# Mutating a nanobody against a bacterial cupin domain

A protein surface of strands and loops, with hydrophobic side chains lying among charged and polar ones, poses a chemical problem. A binder has to shield the nonpolar parts from water while offering a partner to each polar group it buries. Here that surface belonged to a bacterial cupin type-2 domain-containing protein, and the binder was a nanobody.

Target sequence: MDVTNYFPGDEMNLIDLGDGIKRKVTAYSDNLMCVEVHFEEGAVGALHSHPHEQITYILSGRFEFNIGGTKKILSAGDSTYKQPNIEHGAVCLEPGVLLDIFTPSRADFL

Starting nanobody: QVQLQESGGGLVQAGGSLRLSCAASGSSISKDYVGWYRQAPGKQREFVAISWDDSTYYAGSVKGRFTISRDNAKNTVYLQMNSLEPEDTAVYYCNVARSDGDYWGQGTQVTVSA

Modelled complex:
């Protein structure tokens, strides 16, 4: 299969998910995906779980994360790790952008 | 599933107070993120306040004037609004965010006259 190495940001779609959240897949393969998630103040990434491992890097803003029942307020430059199937969620305290990195890829985002 | 019904809106003079209620049915909301939002005519819906566990957070424009609270025994969330200003005029909605989707009430109108 051909491999795509370059994903110019202006060619990737920012999709409005509603309720103060927008999402843009920035790059991916079958096994790895990077996603920008844009949050307005008060917007909630609801508590959920999935089999994908996930790292979140905070590009901007301020968020309270709940990972496995443990809560922490984080801001730009901070990161989280989520094990497979761990319940997690977040609330946006100051508007900002998260980079979510998944392995394997979230096929449901494509 | 959960159904949400707001109440407590009305007409009030500037400087007055109102208490909004968001009654939930169908399932308990005691472990949910529960928020209040508002929408004025011709504007986008904006965040007002959110409660989760024993934590709360408020938009800057309402901090110090509005208080969100919960009564889990009644499966109800409240928004106490004090020192109301004409700019607070809007339809107020409560919201529960869950993994299977967001749930919204029908809204309650708050009108603050000068």
């Amino acid at each position: 299969m051909d491999v795509t190495n370059y994903f110019p940001g202006d060619e990737m779609n920012l999709i409005d998910l509603g309720d103060g959240i927008k999402r843009k897949v920035t790059a991916y393969s079958d096994n790895l995906m990077c996603v920008e998630v844009h949050f307005e103040e008060g917007a909630v990434g609801a508590l959920h779980s999935h089999p994908h491992e996930q790292i979140t890097y905070i590009l901007s803003g301020r968020f309270e994360f709940n990972i496995g029942g443990t809560k922490k307020i984080l801001s730009a430059g901070d990161s989280t790790y989520k094990q497979p199937n761990i319940e997690h969620g977040a609330v946006c305290l100051e508007p900002g952008v998260l980079l979510d990195i998944f392995t394997p890829s979230r096929a449901d985002f494509l | 599933q959960v159904q949400l019904q707001e109440s407590g809106g009305g007409l009030v003079q500037a400087g007055g107070s109102l208490r909004l209620s968001c009654a939930a049915s169908g399932s308990s909301i005691s472990k949910d993120y529960v928020g209040w939002y508002r929408q004025a005519p011709g504007k986008q819906r904006e965040f007002v306040a959110i409660s989760w566990d024993d934590s709360t957070y408020y938009a800057g424009s309402v901090k110090g004037r509005f208080t969100i609270s919960r009564d889990n025994a009644k499966n109800t969330v409240y928004l106490q609004m004090n020192s109301l200003e004409p700019e607070d005029t809007a339809v107020y909605y409560c919201n529960v965010a869950r993994s299977d989707g967001d749930y919204w009430g029908q809204g309650t109108q708050v009108t603050v006259s000068a």

All structures and outcomes described here were computed, and none was measured in the laboratory. Residues are numbered sequentially along each chain, without an antibody numbering scheme. Each nanobody variant was made from, and compared with, the best design so far, called the reference.

## I to F at position 50 and Y to M at position 57

Mutating I to F at position 50 and Y to M at position 57, both in CDR2, was predicted to impair binding. Neither the starting nanobody nor this variant could be placed reliably on the target, so contacts could not explain the result. The starting design remained the reference.

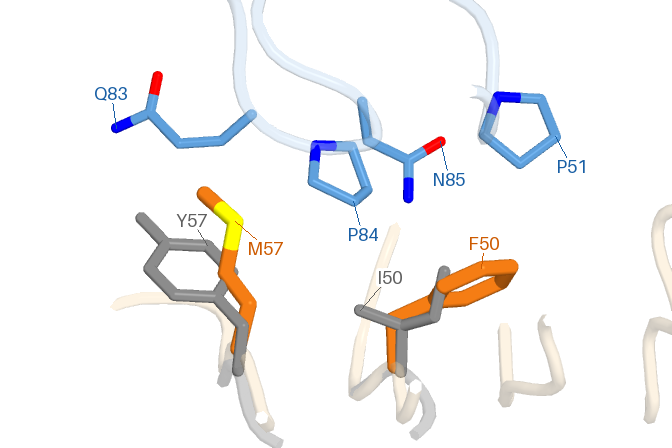
I to F at position 50 and Y to M at position 57, with the old binder laid onto the new pose, old side chains in gray, new ones in orange and target P51, Q83, P84 and N85 in blue. Dashes in these pictures mark polar contacts in a single prediction; the discussion ignores those that don't recur across predictions.

## A to V at position 97

The variant with A to V at position 97, in CDR3, underperformed in silico. Valine added branched bulk, but the binding geometry was still uncertain and offered no structural explanation. The mutation was dropped.

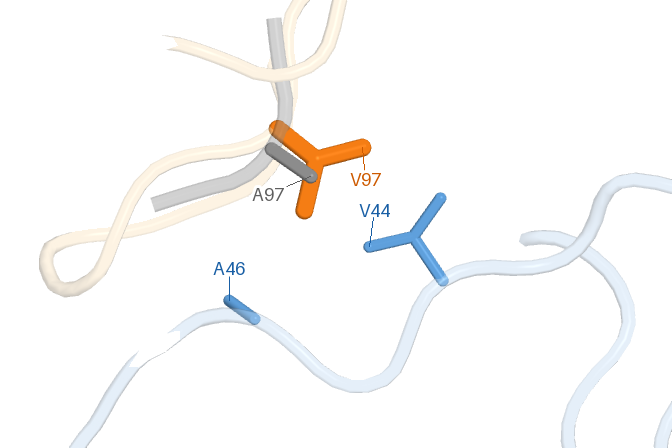
A to V at position 97, with target V44 and A46.

## Y to H at position 57

With Y to H at position 57, predicted binding was greatly improved. The nanobody now adopted a well-defined pose, in which H57 lay against target E41 and L93 and formed hydrogen bonds to E41 and the L93 backbone. Histidine's compact ring can both donate and accept hydrogen bonds, which may have suited this partly polar spot better than tyrosine's longer side chain. This variant became the reference.

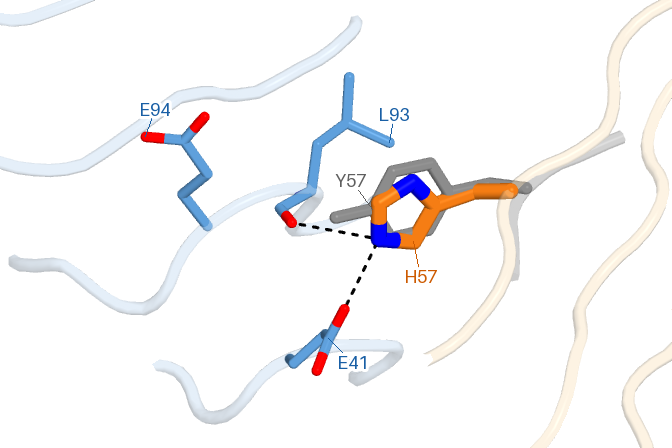
Y to H at position 57, with target E41, L93 and E94.

## Y to S at position 33

Changing Y to S at position 33, in CDR1, sharply reduced predicted binding. Tyrosine had covered target V44 and V91, whereas serine reached only V44. Binder W52 gained packing against target N66, G89 and A90 but lost its hydrogen bond to target E64, and binder H57 let go of target E41. Removing the ring apparently disturbed the wider interface, and Y33 was retained.

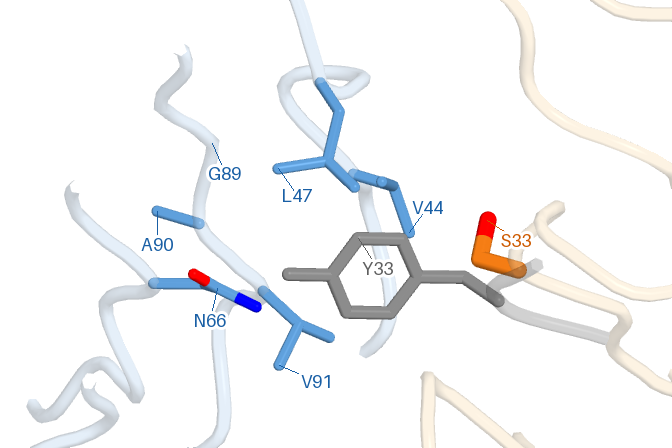
Y to S at position 33, with target V44, L47, N66, G89, A90 and V91.

## K to R at position 31 and S to N at position 99

A variant combining K to R at position 31 with S to N at position 99 outperformed the reference in silico. In CDR1, K31 had lacked a lasting partner, while R31 formed a salt bridge with target E87. In CDR3, S99 had only grazed the target loop of A46, L47 and H48, while N99 rested against H48.

Binder Y33 also gained contact with target A90, and binder D54 paired with target K71. Better anchoring on the target's loops was a plausible cause, although neither mutation could be credited alone. Both were carried forward.

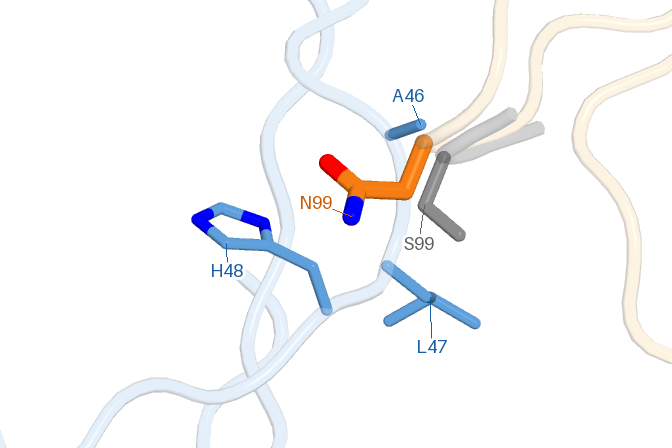
S to N at position 99, with target A46, L47 and H48.

## S to T at position 55

Mutating S to T at position 55, in CDR2, gave a variant that was inferior by the score. Both residues hydrogen-bonded to target K71, but binder Y33 lost its contact with target A90. The extra methyl group may have shifted the fit, though the local contacts showed no clear cause. Serine stayed.

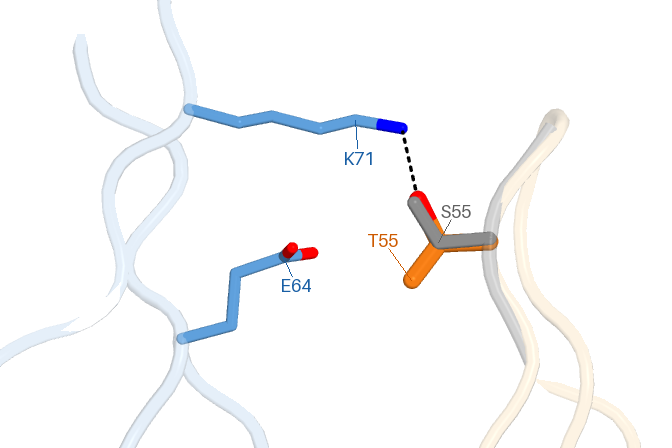
S to T at position 55, with target E64 and K71.

## R to Y at position 31 and A to N at position 59

Predicted binding was reduced by R to Y at position 31 together with A to N at position 59. In CDR2, N59 hydrogen-bonded to target E41, which alanine had hardly reached. However, Y31 found nothing to replace the salt bridge with target E87, and contacts from binder Y33 to target A90 and binder D54 to target K71 disappeared. These losses probably outweighed the new bond, and neither mutation was kept.

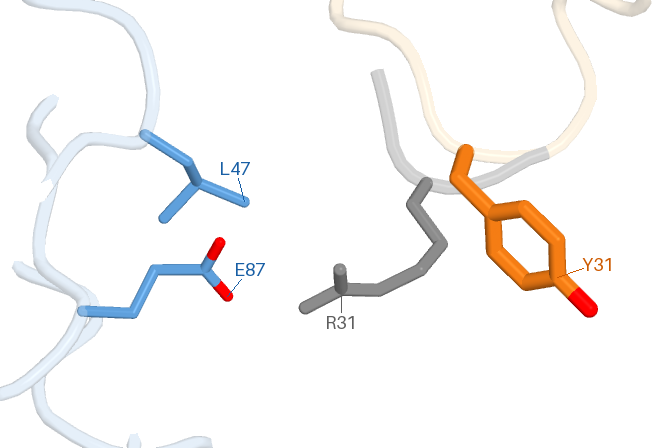
R to Y at position 31, with target L47 and E87.

## Y to F at position 33

The mutation Y to F at position 33 was predicted to impair binding. In the reference, tyrosine touched target V44, L47, A90 and V91. Phenylalanine held only the valines, although binder S55 gained a hydrogen bond to target E64. Because the two residues differ only by a hydroxyl, that group seemed to help seat the ring. The reference was unchanged.

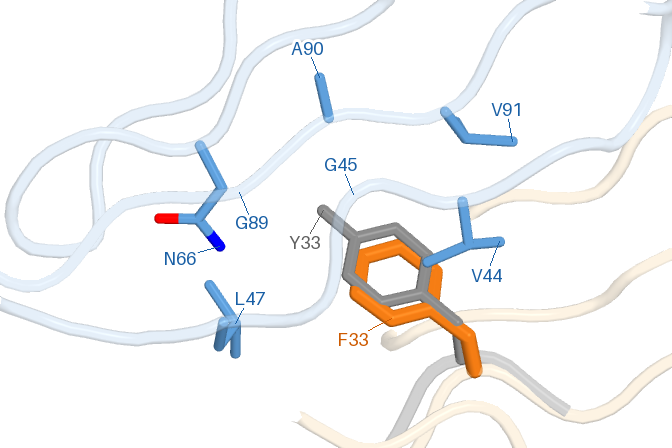
Y to F at position 33, with target residues including V44, L47, A90 and V91.

## Y to Q at position 33

With Y to Q at position 33, the variant was far inferior by the score. Tyrosine's packing across target V44, L47, A90 and V91 gave way to a complex with no dependable arrangement. A flexible polar side chain apparently could not stand in for a broad aromatic face, and the variant was discarded.

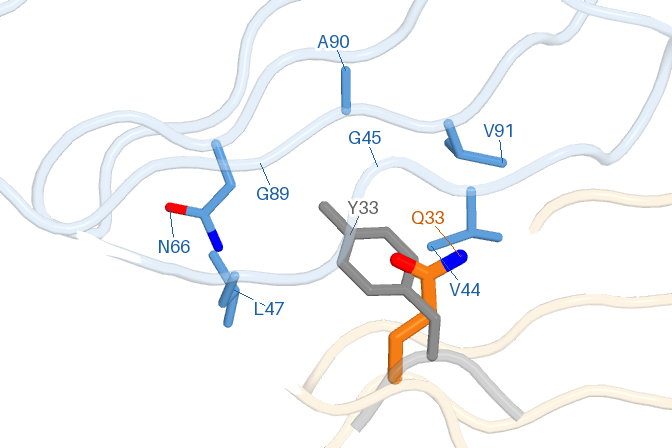
Y to Q at position 33, with target residues including V44, L47, A90 and V91.

## I to F at position 50

On its own, I to F at position 50 greatly reduced predicted binding. Isoleucine had rested on target V91, and phenylalanine extended to target G42 and L93 as well. New contacts also appeared elsewhere, but binder W52 lost its packing and hydrogen bond with target E64, and binder Y33 lost target A90. The larger ring probably displaced its neighbors, so touching more of the target did not mean a better fit. I50 was retained.

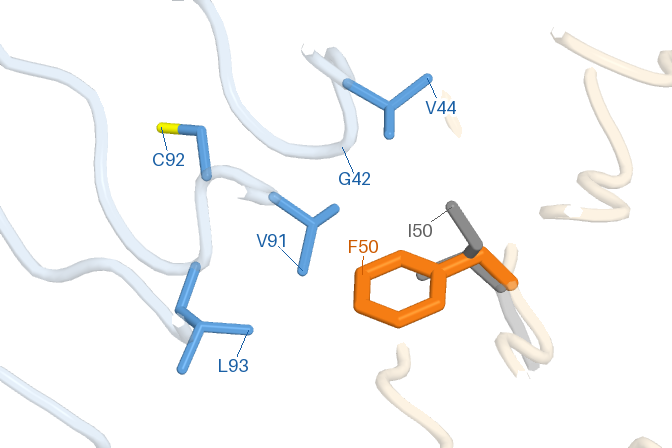
I to F at position 50, with target G42, V44, V91, C92 and L93.

## R to L at position 31 and H to N at position 57

The variant carrying R to L at position 31 and H to N at position 57 underperformed by a wide margin in silico. No reliable pose remained. Leucine could not reproduce arginine's salt bridge with target E87, and asparagine lacked the ring that had lain against target E41 and L93. Either change could have been responsible, and both were dropped.

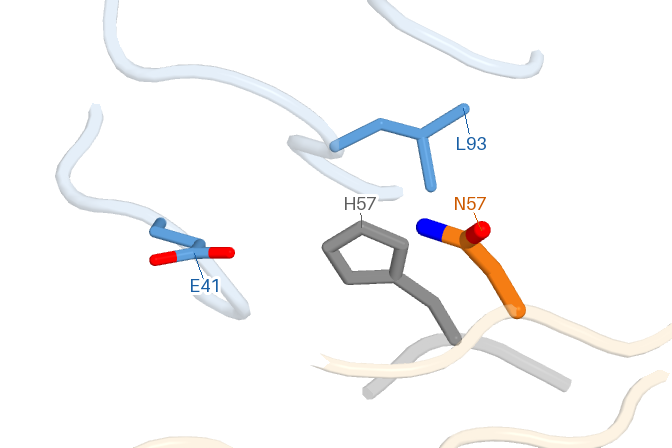
H to N at position 57, with target E41 and L93.

## D to S at position 53 and N to Y at position 99

Together, D to S at position 53 and N to Y at position 99 were predicted to impair binding. In CDR2, serine offered target K71 a hydrogen bond in place of aspartate's salt bridge and packing. Y99, despite its size, only skimmed target A46, L47 and H48, where asparagine had settled against H48. Both sites appeared to lose something, and the reference stood.

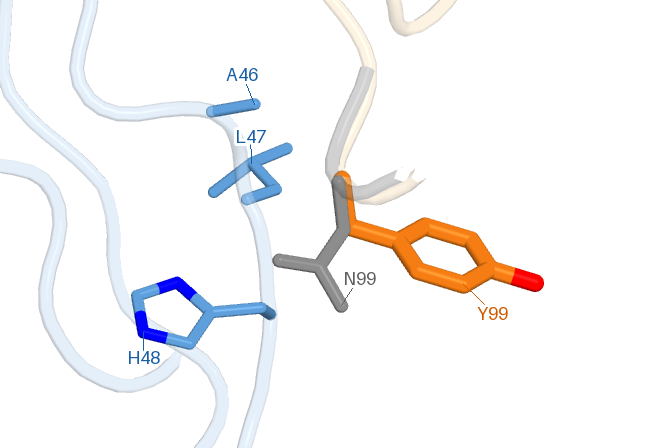
N to Y at position 99, with target A46, L47 and H48.

## R to I at position 31

Changing R to I at position 31 reduced predicted binding. The salt bridge with target E87 vanished, and isoleucine made no persistent contact. Binder Y33, I50 and D54 also lost their respective contacts with target A90, V91 and K71. This single mutation suggested that arginine steadied the interface beyond its own ion pair, and R31 stayed.

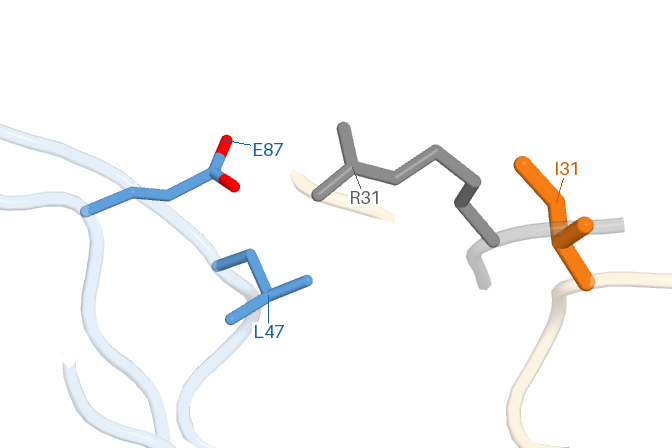
R to I at position 31, with target L47 and E87.

## Y to D at position 33 and N to T at position 99

Pairing Y to D at position 33 with N to T at position 99 was predicted to impair binding severely. The nanobody no longer had a well-defined position. A charge on the hydrophobic patch around target V44 and V91 was a likely cause, given the other results at position 33, though replacing the asparagine beside target H48 may have contributed. Neither mutation was kept.

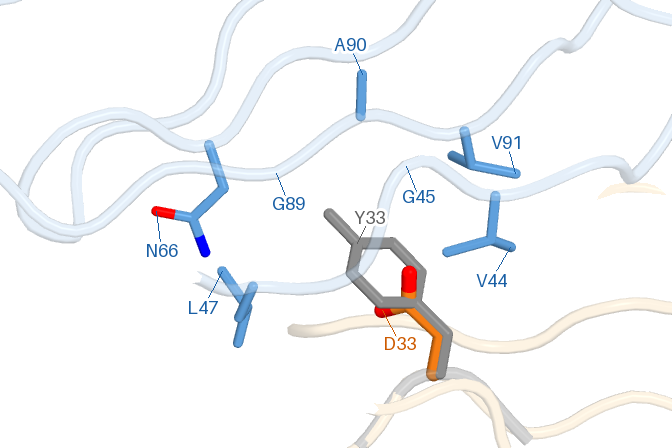
Y to D at position 33, with the variant laid onto the earlier design's pose beside target residues including V44, L47, A90 and V91.

## W to E at position 52

The variant with W to E at position 52, in CDR2, was superior by the score. Tryptophan had lain against target E64 and V91 and hydrogen-bonded to E64. Glutamate instead hydrogen-bonded to target N66 and engaged target K71 through a salt bridge and a backbone hydrogen bond. Elsewhere, binder Y33 reached target G89, binder R45 paired with target D19, and binder S55 hydrogen-bonded to target E64.

There were costs: E52 sat near the like charge of target E64, and binder H57 lost its contacts with target E41 and its bond to the target L93 backbone. The new polar network presumably outweighed them, and this variant became the reference.

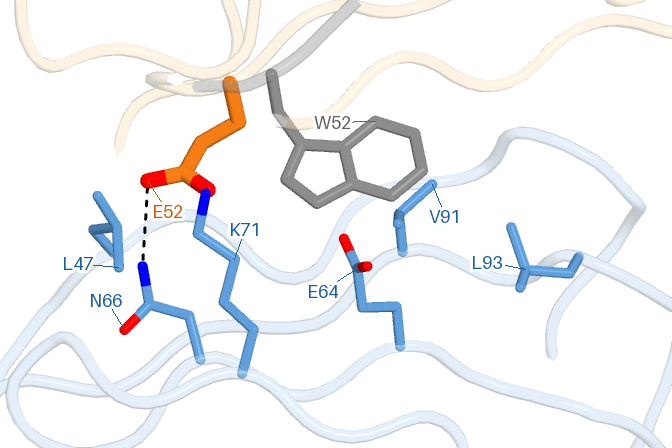
W to E at position 52, with target L47, E64, N66, K71, V91 and L93.

## A to V at position 97 in the E52 background

Introduced into this reference, A to V at position 97 strongly reduced predicted binding. Alanine had sat against target V44, and valine touched target A46 as well. The contacts alone did not explain so large a drop, although the branched side chain may have crowded a tight space. Alanine was retained.

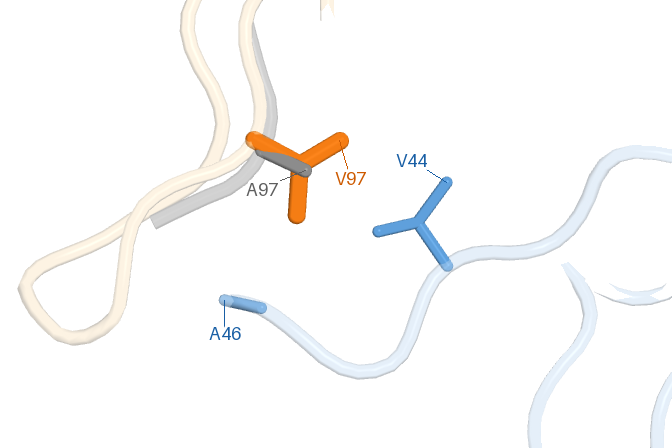
A to V at position 97, with target V44 and A46.

## The resulting design

The best design overall carried K to R at position 31, W to E at position 52, Y to H at position 57 and S to N at position 99. It far outperformed the starting nanobody in silico, and its interface was modelled with confidence.

Final nanobody: QVQLQESGGGLVQAGGSLRLSCAASGSSISRDYVGWYRQAPGKQREFVAISEDDSTHYAGSVKGRFTISRDNAKNTVYLQMNSLEPEDTAVYYCNVARNDGDYWGQGTQVTVSA

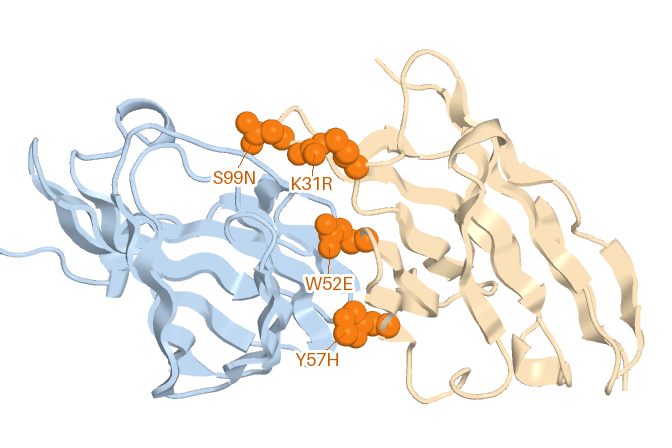
The whole final complex, with the target in pale blue, the binder in pale orange and the side chains that differ from the start as orange spheres.

## What this target wanted from a binder

The predictions favored tyrosine at binder position 33, covering target V44, L47, G89, A90 and V91 and hydrogen-bonding to the A90 backbone. Around it they preferred aliphatic residues, with binder I50 on target V91 and the small A97 on target V44.

The favored polar contacts centered on target K71, which met the binder's acidic E52, D53 and D54 along with S55. Binder R31 supplied a positive charge for target E87, and binder N99 rested on target H48. Histidine suited position 57, where it stayed against target L93 while its polar partner changed from target E41 to E64. The framework also made contacts, through Y37 and F47 near target G42 and through R45 and W104 at target D19, but these positions were never varied.

The predictions argued against replacing Y33, even with phenylalanine, adding bulk at positions 50, 55 or 97, or removing the charge at position 31. They favored a snug hydrophobic center bordered by complementary charges and hydrogen bonds.